Engineer: The target is the DUF177 domain-containing protein from Lentisphaerota, with the sequence MIKIFTSRITYDGIIVEGEEPSEIFELDNERGLIAASPLKYKLKITPINGGYLATGSAEAIFELICDKCLAHFKERVKNSDICHLYENYHASELDLTEDIREDILILLPHRFMCSESCKGICFKCGTNLNIKQCSCHDTEKPDSVWNELNNLKI
The starting binder, a nanobody, has the sequence QVQLQESGGGLVQAGGSLRLSCAASGRLYIIKEIGWFRQAPGKEREFVAAISKFGDNSYDADSVKGRFAISRDNAKNTVYLQMNSLKPEDTAVYYCAAMVLIEIGGGLRLGLYWGQGTQVTVSS

Here is the predicted structure of the unmutated complex.
Amino acid sequence: MIKIFTSRITYDGIIVEGEEPSEIFELDNERGLIAASPLKYKLKITPINGGYLATGSAEAIFELICDKCLAHFKERVKNSDICHLYENYHASELDLTEDIREDILILLPHRFMCSESCKGICFKCGTNLNIKQCSCHDTEKPDSVWNELNNLKI
Amino acid sequence: QVQLQESGGGLVQAGGSLRLSCAASGRLYIIKEIGWFRQAPGKEREFVAAISKFGDNSYDADSVKGRFAISRDNAKNTVYLQMNSLKPEDTAVYYCAAMVLIEIGGGLRLGLYWGQGTQVTVSS
């Protein structure tokens, strides 16, 4: 939880710096996305007319599974442009948790690729084509793999 | 693993339309493609259409080309088969299938997960 008592926020502002356990991301396993570090943050919170302005940076490391070859790789995600305005804020605590979480998650790519040139794997022998070449046929019609797998009845 | 749930089958008159849905859940990151097969009574299961994980590529069998369209909604992890201009010959149980990458003996192989099937009946 990234929370601060508003009584600690002076007219000059306050710097809050720390780490939150990776559970803050609320990840599910269906996409193959795993947090590989805590959420690290450094925020400055300054009072404004009737509220607060939070600015700063946050970062985390994620372990991703390549969509083409299923290789595990790490991706550092950093948002250096955090800026949140809390208008008409009168509660005794400022809770930044959801906003900082979303500032990181929005930067994750739609597709997880270990490299832009990833060649994937051979579907017949399972060879990672980024590492070595195999002798399997690779010029079949799109439905031929489907028909081959259907015939195996696995 | 991966679970597939079909819906949208039923009875329709020749020339009509149906839209089949296949919702996927479980370990979705192992899925390469999702497709449809069909099996008419007394016949072998035949390929109908497939779409890649992100929808970049899709393809269909000659027997349904121009009449069926496969698409997907990535936010819902759901693949659709729009079936137009239906003929009595299209009567079959339609199965959703997921082409997946499975780790076996230190390598990756392709495999299939199957849905339960949904009946489509086209009356003359």
């Amino acid at each position: 939880m990234i929370k601060i008592f508003t009584s600690r926020i002076t007219y000059d502002g306050i710097i809050v710096e720390g780490e939150e356990p990776s559970e803050i991301f609320e990840l599910d396993n269906e996409r193959g996305l795993i947090a590989a570090s805590p959420l690290k943050y450094k925020l400055k919170i300054t009072p404004i007319n009737g509220g607060y302005l939070a600015t700063g940076s946050a970062e985390a490391i994620f372990e991703l599974i390549c969509d083409k070859c299923l290789a595990h790789f790490k991706e550092r995600v950093k948002n250096s442009d955090i800026c949140h305005l809390y208008e008409n804020y009168h509660a005794s605590e400022l809770d930044l948790t959801e906003d900082i979480r979303e500032d990181i998650l929005i930067l994750l790519p739609h597709r997880f690729m270990c490299s832009e040139s990833c060649k994937g794997i051979c579907f017949k022998c399972g060879t990672n084509l980024n590492i070595k070449q195999c002798s399997c046929h690779d010029t079949e019609k799109p439905d031929s793999v489907w028909n081959e797998l259907n015939n195996l009845k696995i | 693993q991966v679970q597939l749930q079909e819906s949208g089958g039923g009875l329709v008159q020749a020339g009509g339309s149906l839209r089949l849905s296949c919702a996927a859940s479980g370990r979705l990151y192992i899925i390469k493609e999702i497709g449809w097969f069909r099996q008419a009574p007394g016949k072998e299961r035949e390929f109908v259409a497939a779409i890649s994980k992100f929808g970049d590529n899709s393809y269909d069998a000659d027997s349904v080309k121009g009449r069926f369209a496969i698409s997907r909604d990535n936010a819902k992890n759901t693949v659709y088969l729009q079936m137009n201009s239906l003929k009595p010959e299209d009567t079959a149980v339609y199965y959703c299938a997921a082409m997946v990458l499975i780790e076996i003996g230190g390598g990756l192989r392709l495999g299939l997960y199957w849905g339960q099937g949904t009946q489509v009946t086209v009356s003359s």

Analyst: The structures are computed models, and the effects are judged from computed interface scores; no experiment stands behind either.

Engineer: Counting residues straight along the chain, the first variant has threonine in place of Ile34 in CDR1, and valine in place of Ile104, tyrosine in place of Leu108 and phenylalanine in place of Leu110, all in CDR3. Do these substitutions reduce the binder's affinity for the target?

Analyst: No, they are predicted to raise it, so this variant becomes the baseline. Tyr108 still packs against the target's Leu70 and Ile121, as the leucine did. Phe110 keeps Phe123 and Leu149 and adds Cys122. The larger aromatic ring probably suits this greasy patch, though four substitutions share the credit.

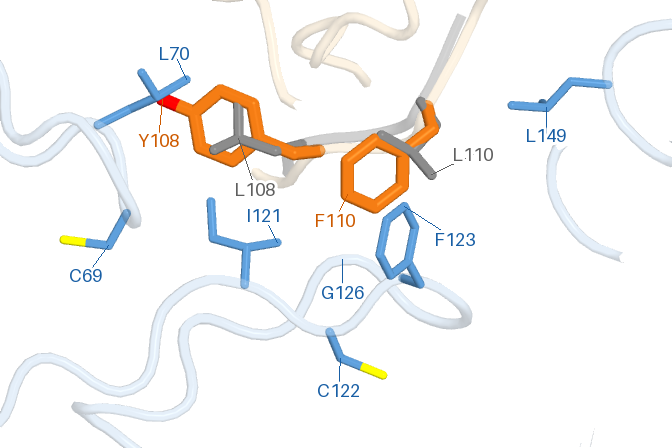
Tyrosine in place of Leu108 and phenylalanine in place of Leu110, with old side chains gray, new ones orange, and target residues including Leu70, Ile121, Phe123 and Leu149 blue. These views use one predicted model apiece and draw its polar contacts as dashes; a bond that most other predictions lack is treated as absent in the text.

Engineer: Next, glutamine in place of Tyr29 in CDR1 and arginine in place of Phe110. How would that variant fare against the baseline?

Analyst: Likely far worse, and the baseline stays. Tyr29 had covered the target's Arg31, Gly32 and Ile65 while its backbone bonded to Glu30. The model now finds no dependable way to dock the binder. A charged arginine is probably a poor replacement for a ring among Cys122, Phe123 and Leu149, but the pair was tried together.

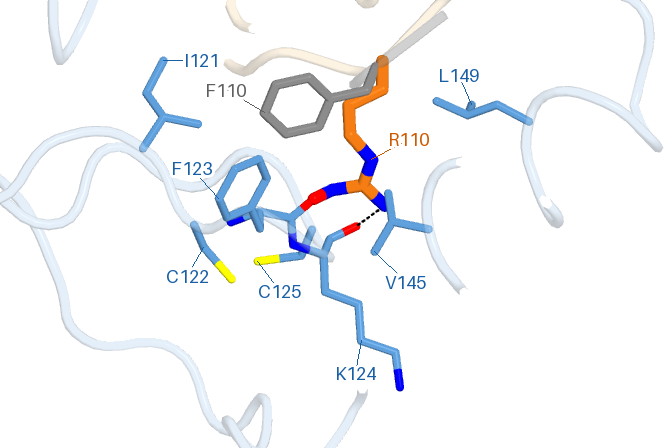
Arginine in place of Phe110, near the target's Ile121, Cys122, Phe123 and Leu149.

Engineer: Categorise asparagine in place of Glu33 in CDR1 with threonine in place of Gly111 in CDR3: affinity-enhancing, affinity-reducing or affinity-neutral?

Analyst: Strongly affinity-reducing, by prediction. Glu33 both hydrogen-bonds to the target's Trp146 and packs against it, whereas Gly111 only grazes Leu149. With both changed, the docking becomes unreliable. Asparagine is shorter and uncharged, so it may not replace glutamate's contact, though threonine's share is unknown.

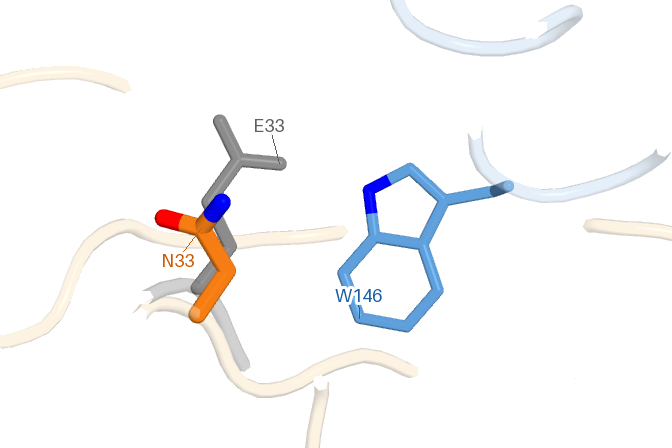
Asparagine in place of Glu33, beside the target's Trp146.

Engineer: Now aspartate in place of Tyr29 and alanine in place of Asp56 in CDR2. Is this a stronger binder than the baseline, or a weaker one?

Analyst: A much weaker one, according to the model. Tyr29 loses its ring, and Asp56 loses the charge that forms a salt bridge with the target's Arg111. Either loss could plausibly hurt; the predicted collapse of the interface doesn't separate them.

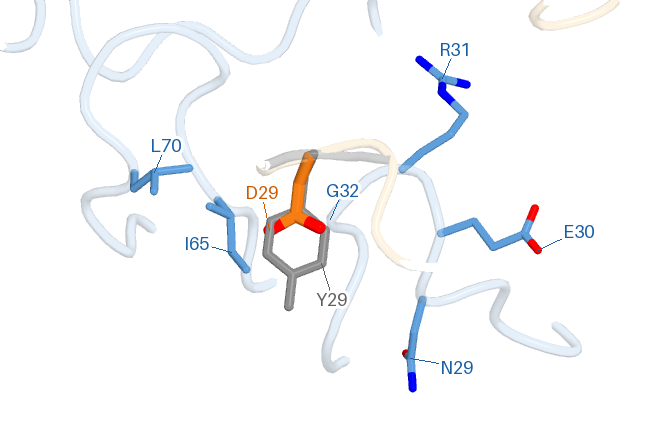
Aspartate in place of Tyr29, laid onto the earlier design's pose, with the target's Glu30, Arg31, Gly32 and Ile65.

Engineer: Do tyrosine in place of Gly26, Leu28 and Phe110, plus glutamate in place of Tyr59 in CDR2, reduce the affinity?

Analyst: Yes, sharply, by prediction. Gly26 and Leu28 make backbone hydrogen bonds to the target's Glu30, and Tyr59 packs on Pro142, Asp143 and Trp146. Glutamate at 59 would put a negative charge near Asp143, a likely handicap. With four changes and no trustworthy pose, none can be singled out.

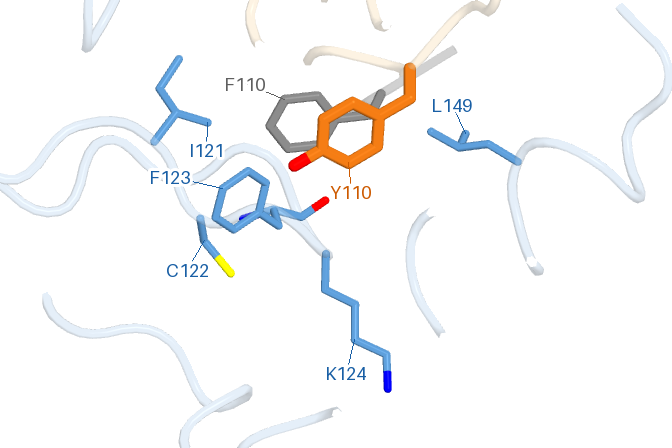
Tyrosine in place of Phe110, with the target's Ile121, Cys122, Phe123 and Leu149.

Engineer: Were the binder to carry arginine in place of Gly35 in CDR1 and glutamine in place of Ala98 in CDR3, how would it fare?

Analyst: Likely far worse than the baseline. Both original residues are small and lie lightly against the target's Trp146. Two long polar side chains probably crowd that spot, and the predicted binding arrangement is lost.

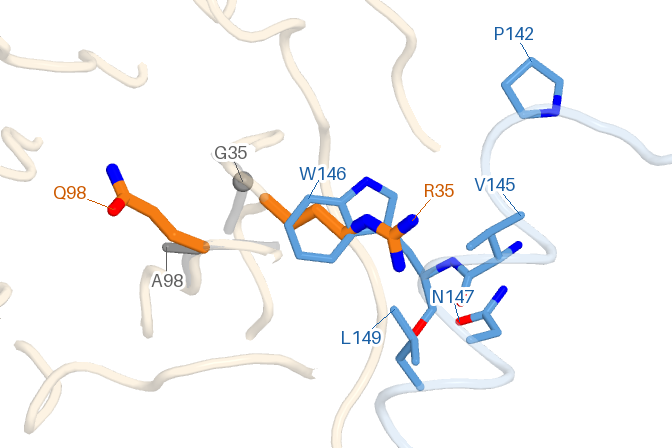
Arginine in place of Gly35 and glutamine in place of Ala98, laid onto the earlier design's pose, near the target's Trp146 and Leu149.

Engineer: Categorise this set: threonine in place of Tyr29, arginine in place of Lys32 in CDR1, phenylalanine in place of Tyr59, and arginine in place of Gly111.

Analyst: Affinity-reducing, and heavily so in the prediction. Threonine has no ring to lay over the target's Arg31, Gly32 and Ile65, which may be part of the trouble. Lys32 had packed on Phe123, and Tyr59 had also hydrogen-bonded to Trp146. No part of the set is tested alone.

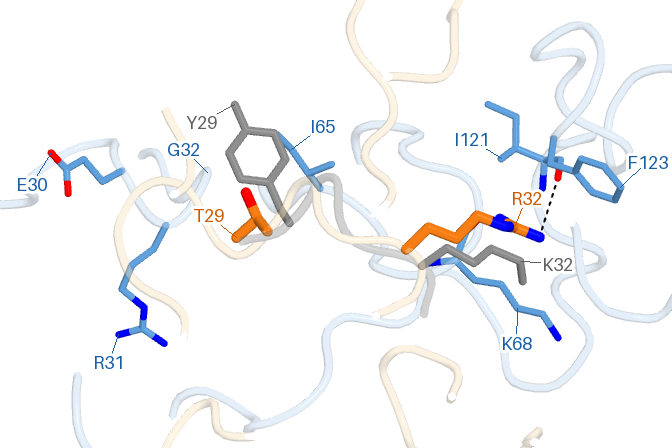
Threonine in place of Tyr29 and arginine in place of Lys32, with the target's Arg31, Gly32, Ile65 and Phe123.

Engineer: Threonine in place of Gly26 and lysine in place of Arg27, both in CDR1: a stronger binder or a weaker one?

Analyst: Far weaker, the model suggests. Gly26 offers the target's Glu30 a backbone hydrogen bond, and Arg27 only brushes that residue. Lysine keeps the positive charge, so these contacts don't really explain so large a predicted loss.

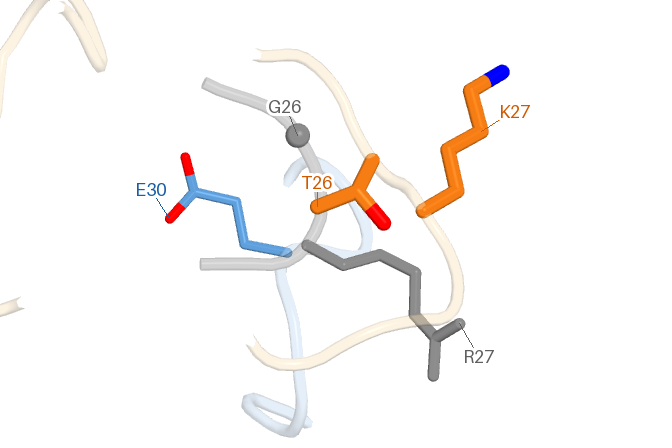
Threonine in place of Gly26 and lysine in place of Arg27, near the target's Glu30.

Engineer: Does a variant with threonine in place of Gly26, methionine in place of Arg27, aspartate in place of Gly35 and methionine in place of Phe54 in CDR2 lose affinity?

Analyst: Yes, a great deal, by prediction. Phe54 packs on the target's Asp67 and Arg111, and methionine brings no aromatic ring there. Aspartate also puts charge and bulk where Gly35 sits close to Trp146. Either might contribute, but the docking fails for the set as a whole.

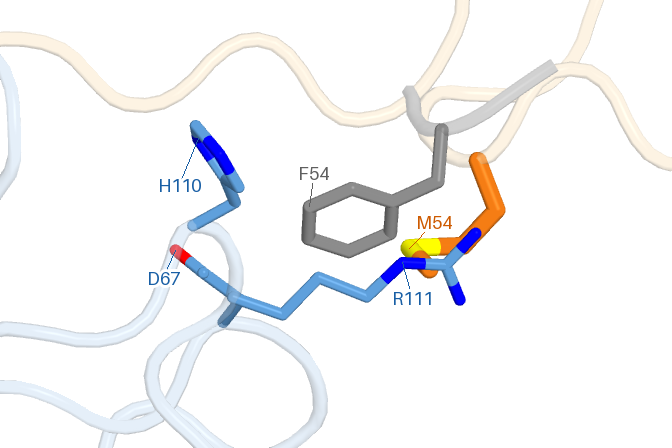
Methionine in place of Phe54, laid onto the earlier design's pose, with the target's Asp67, His110 and Arg111.

Engineer: How would glutamine in place of Lys32 with leucine in place of Phe110 compare with the baseline?

Analyst: Likely on par, so the baseline is unchanged. Gln32 still packs on the target's Phe123. Leu110 keeps Phe123 and Leu149 but gives up Cys122, while Lys53 gains a hydrogen bond to the backbone of Asp67. Leucine is greasy too, which may be why this pair is tolerated.

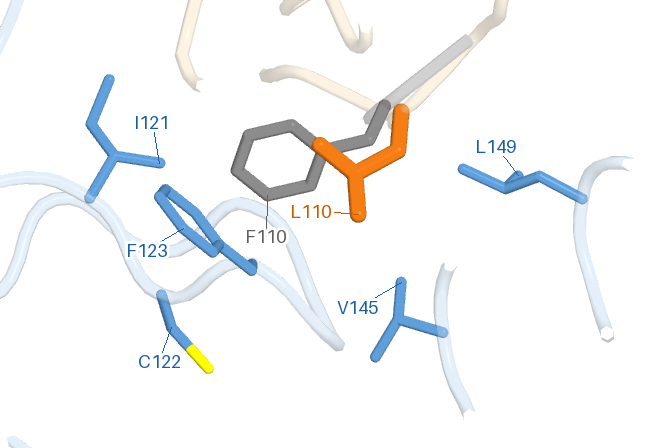
Leucine in place of Phe110, with the target's Ile121, Cys122, Phe123 and Leu149.

Engineer: Categorise methionine in place of Lys32 with threonine in place of Ser58 in CDR2.

Analyst: Affinity-enhancing, by prediction, and both are carried into the new baseline. Met32 lightly touches the target's Asp67, Lys68 and Leu70 in place of the lysine's packing on Phe123. Losing a positive charge near Lys68 may help. Residue 58 has no steady contact before or after. Elsewhere, Lys53 bonds to the backbone of Asp67 and Phe110 reaches Ile121.

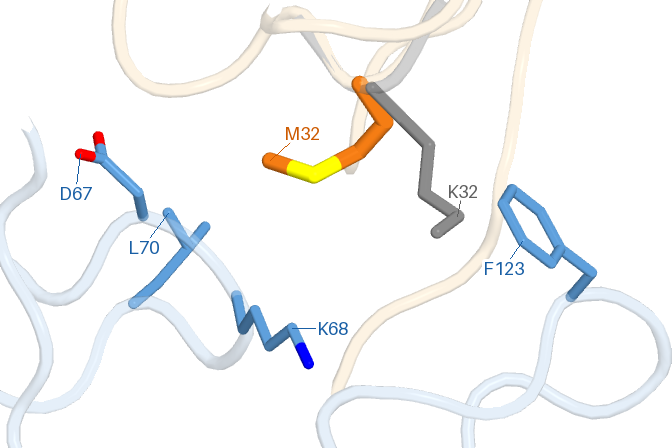
Methionine in place of Lys32, with the target's Asp67, Lys68, Leu70 and Phe123.

Engineer: Next come phenylalanine in place of both Leu28 and Tyr29, glutamate in place of Lys53 in CDR2, and isoleucine in place of Met99 in CDR3. Stronger or weaker?

Analyst: Much weaker, in the model's estimate. Lys53 forms a salt bridge with the target's Asp67; glutamate would set two negative charges against each other, a likely cause of harm. Met99 had packed on Phe123, Val145, Trp146 and Leu149. The combined variant has no convincing docked structure, so the blame stays shared.

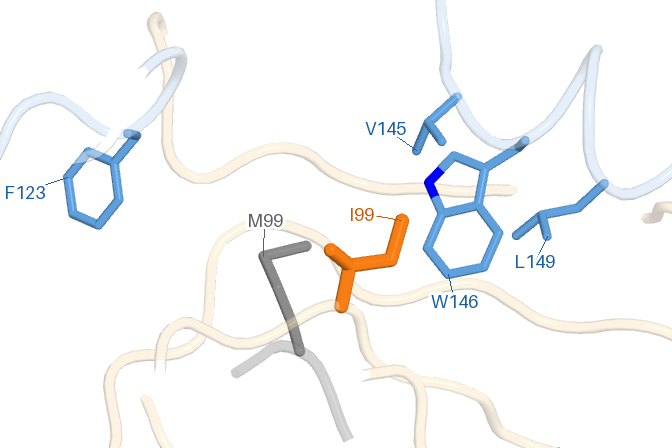
Isoleucine in place of Met99, with the target's Phe123, Val145, Trp146 and Leu149.

Engineer: Do asparagine in place of Gly26 and threonine in place of Phe110 reduce the affinity?

Analyst: Yes, severely, by prediction. Phe110 now packs on the target's Ile121, Cys122, Phe123 and Leu149. Threonine is smaller and more polar, so it probably covers that patch poorly. The change at Gly26, which bonds to Glu30 through its backbone, may matter as well.

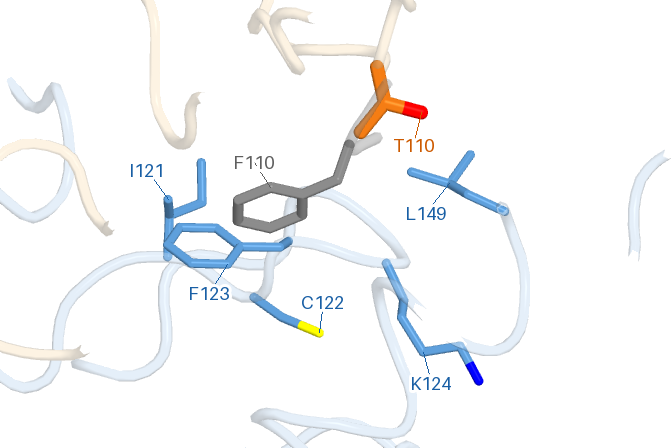
Threonine in place of Phe110, with the target's Ile121, Cys122, Phe123 and Leu149.

Engineer: Were the binder to carry glycine in place of Ala98 and alanine in place of Leu101, both in CDR3, how would it fare?

Analyst: Likely better than the baseline, which it replaces. The contacts don't readily say why. Ala101 only skims the target's Leu70, where leucine had packed on Leu70 and Ile121, and Gly26 loses its bond to Glu30. In partial return, Met32 packs on Lys68 and Phe123, and Phe110 swaps Leu149 for Leu70.

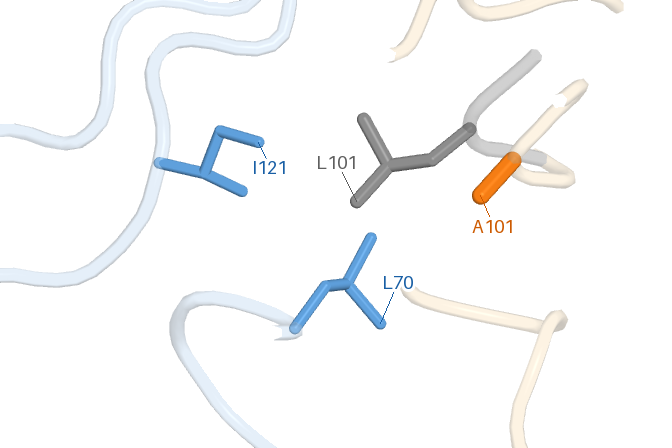
Alanine in place of Leu101, with the target's Leu70 and Ile121.

Engineer: Categorise leucine in place of Ile30 in CDR1 with alanine in place of Gly111.

Analyst: Affinity-enhancing, by prediction, and this variant is the new baseline. Residue 30 has no steady contact with the target in either form, and residue 111 gives up only a faint touch on Leu149. The contacts leave the gain unexplained.

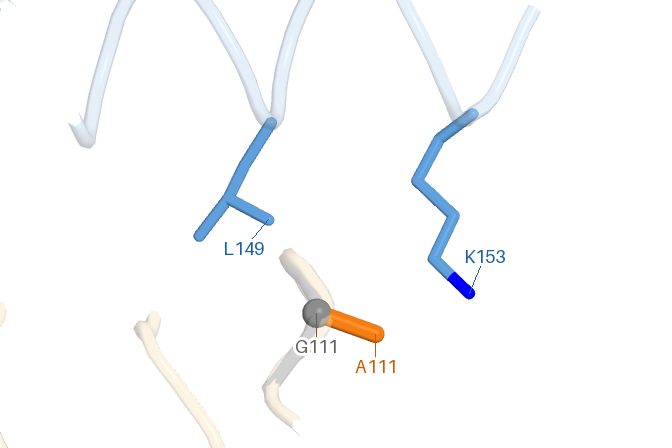
Alanine in place of Gly111, near the target's Leu149 and Lys153.

Engineer: Aspartate in place of Tyr29 again, this time with tyrosine in place of Gly98: a stronger binder or a weaker one?

Analyst: Far weaker, by prediction. Here a pose survives to inspect: Asp29 touches only the target's Arg31, losing Gly32, Ile65 and the backbone bond to Glu30. Leu28 loses its backbone bond too, and Lys53 its bond to the backbone of Asp67. A small, negatively charged side chain near Glu30 is a plausible culprit, though Tyr98 may add to the damage.

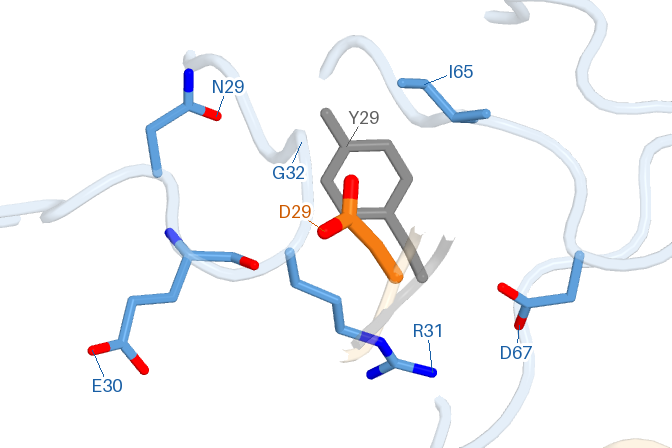
Aspartate in place of Tyr29, with the target's Glu30, Arg31, Gly32 and Ile65.

Engineer: Do lysine in place of Arg27 and proline in place of Thr34 reduce the affinity?

Analyst: Yes, they are predicted to reduce it, plainly but less drastically. Arg27 had packed on the target's Asn29; Lys27 barely reaches Asn29 and Glu30. Residue 34 loses its slight touch on Trp146. Phe54 gains Met113, evidently not enough to compensate. The weaker hold at 27 may contribute.

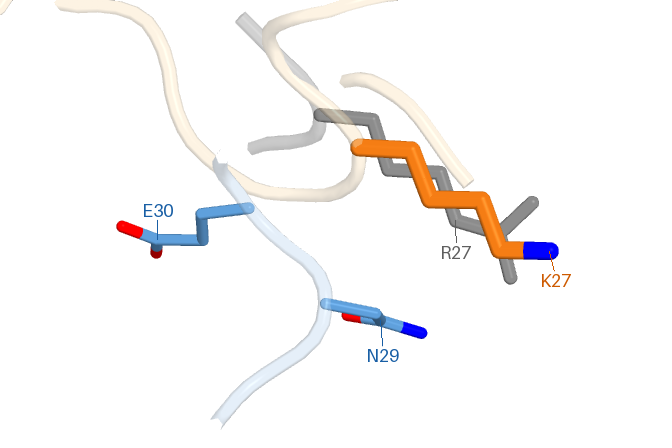
Lysine in place of Arg27, with the target's Asn29 and Glu30.

Engineer: Which design comes out on top?

Analyst: The variant with Leu30 and Ala111 is the overall best, and it is predicted to bind far more strongly than the starting design. Its sequence is QVQLQESGGGLVQAGGSLRLSCAASGRLYLIMETGWFRQAPGKEREFVAAISKFGDNTYDADSVKGRFAISRDNAKNTVYLQMNSLKPEDTAVYYCAGMVAIEVGGGYRFALYWGQGTQVTVSS

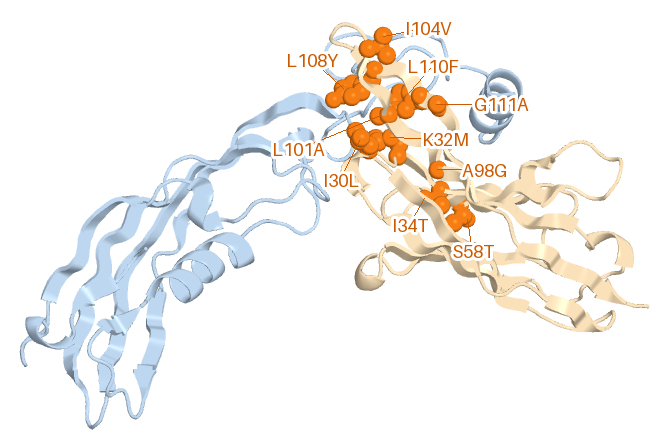
The whole final complex, target pale blue and binder pale orange, with side chains that differ from the start as orange spheres.

Engineer: So what does this target want from a binder?

Analyst: The predictions favor a greasy CDR3 surface against the target's Leu70, Ile121 and Phe123. Position 110 accepts phenylalanine or leucine, while variants with arginine, threonine or tyrosine there all fail, always alongside other changes. Tyr108 and Met99 belong to the same surface, and Met32 extends it from CDR1.

Around that core, they favor keeping Tyr29 over Arg31, Gly32 and Ile65, since every variant that changes it fares far worse, though never through that change alone. Charges should be matched: Lys53 to the target's Asp67, Asp56 to its Arg111. Glu33 is best kept for its hydrogen bond to Trp146, and Phe54 and Tyr59 for their packing.

What to avoid, more tentatively, is bulk or charge at positions 35 and 98, which sit close to Trp146, and any change at Gly26, where every variant tried collapses in company with others. Contact tallies alone are a poor guide: trimming Leu101 to alanine came with a predicted gain, and some helpful pairs barely touch the target at all.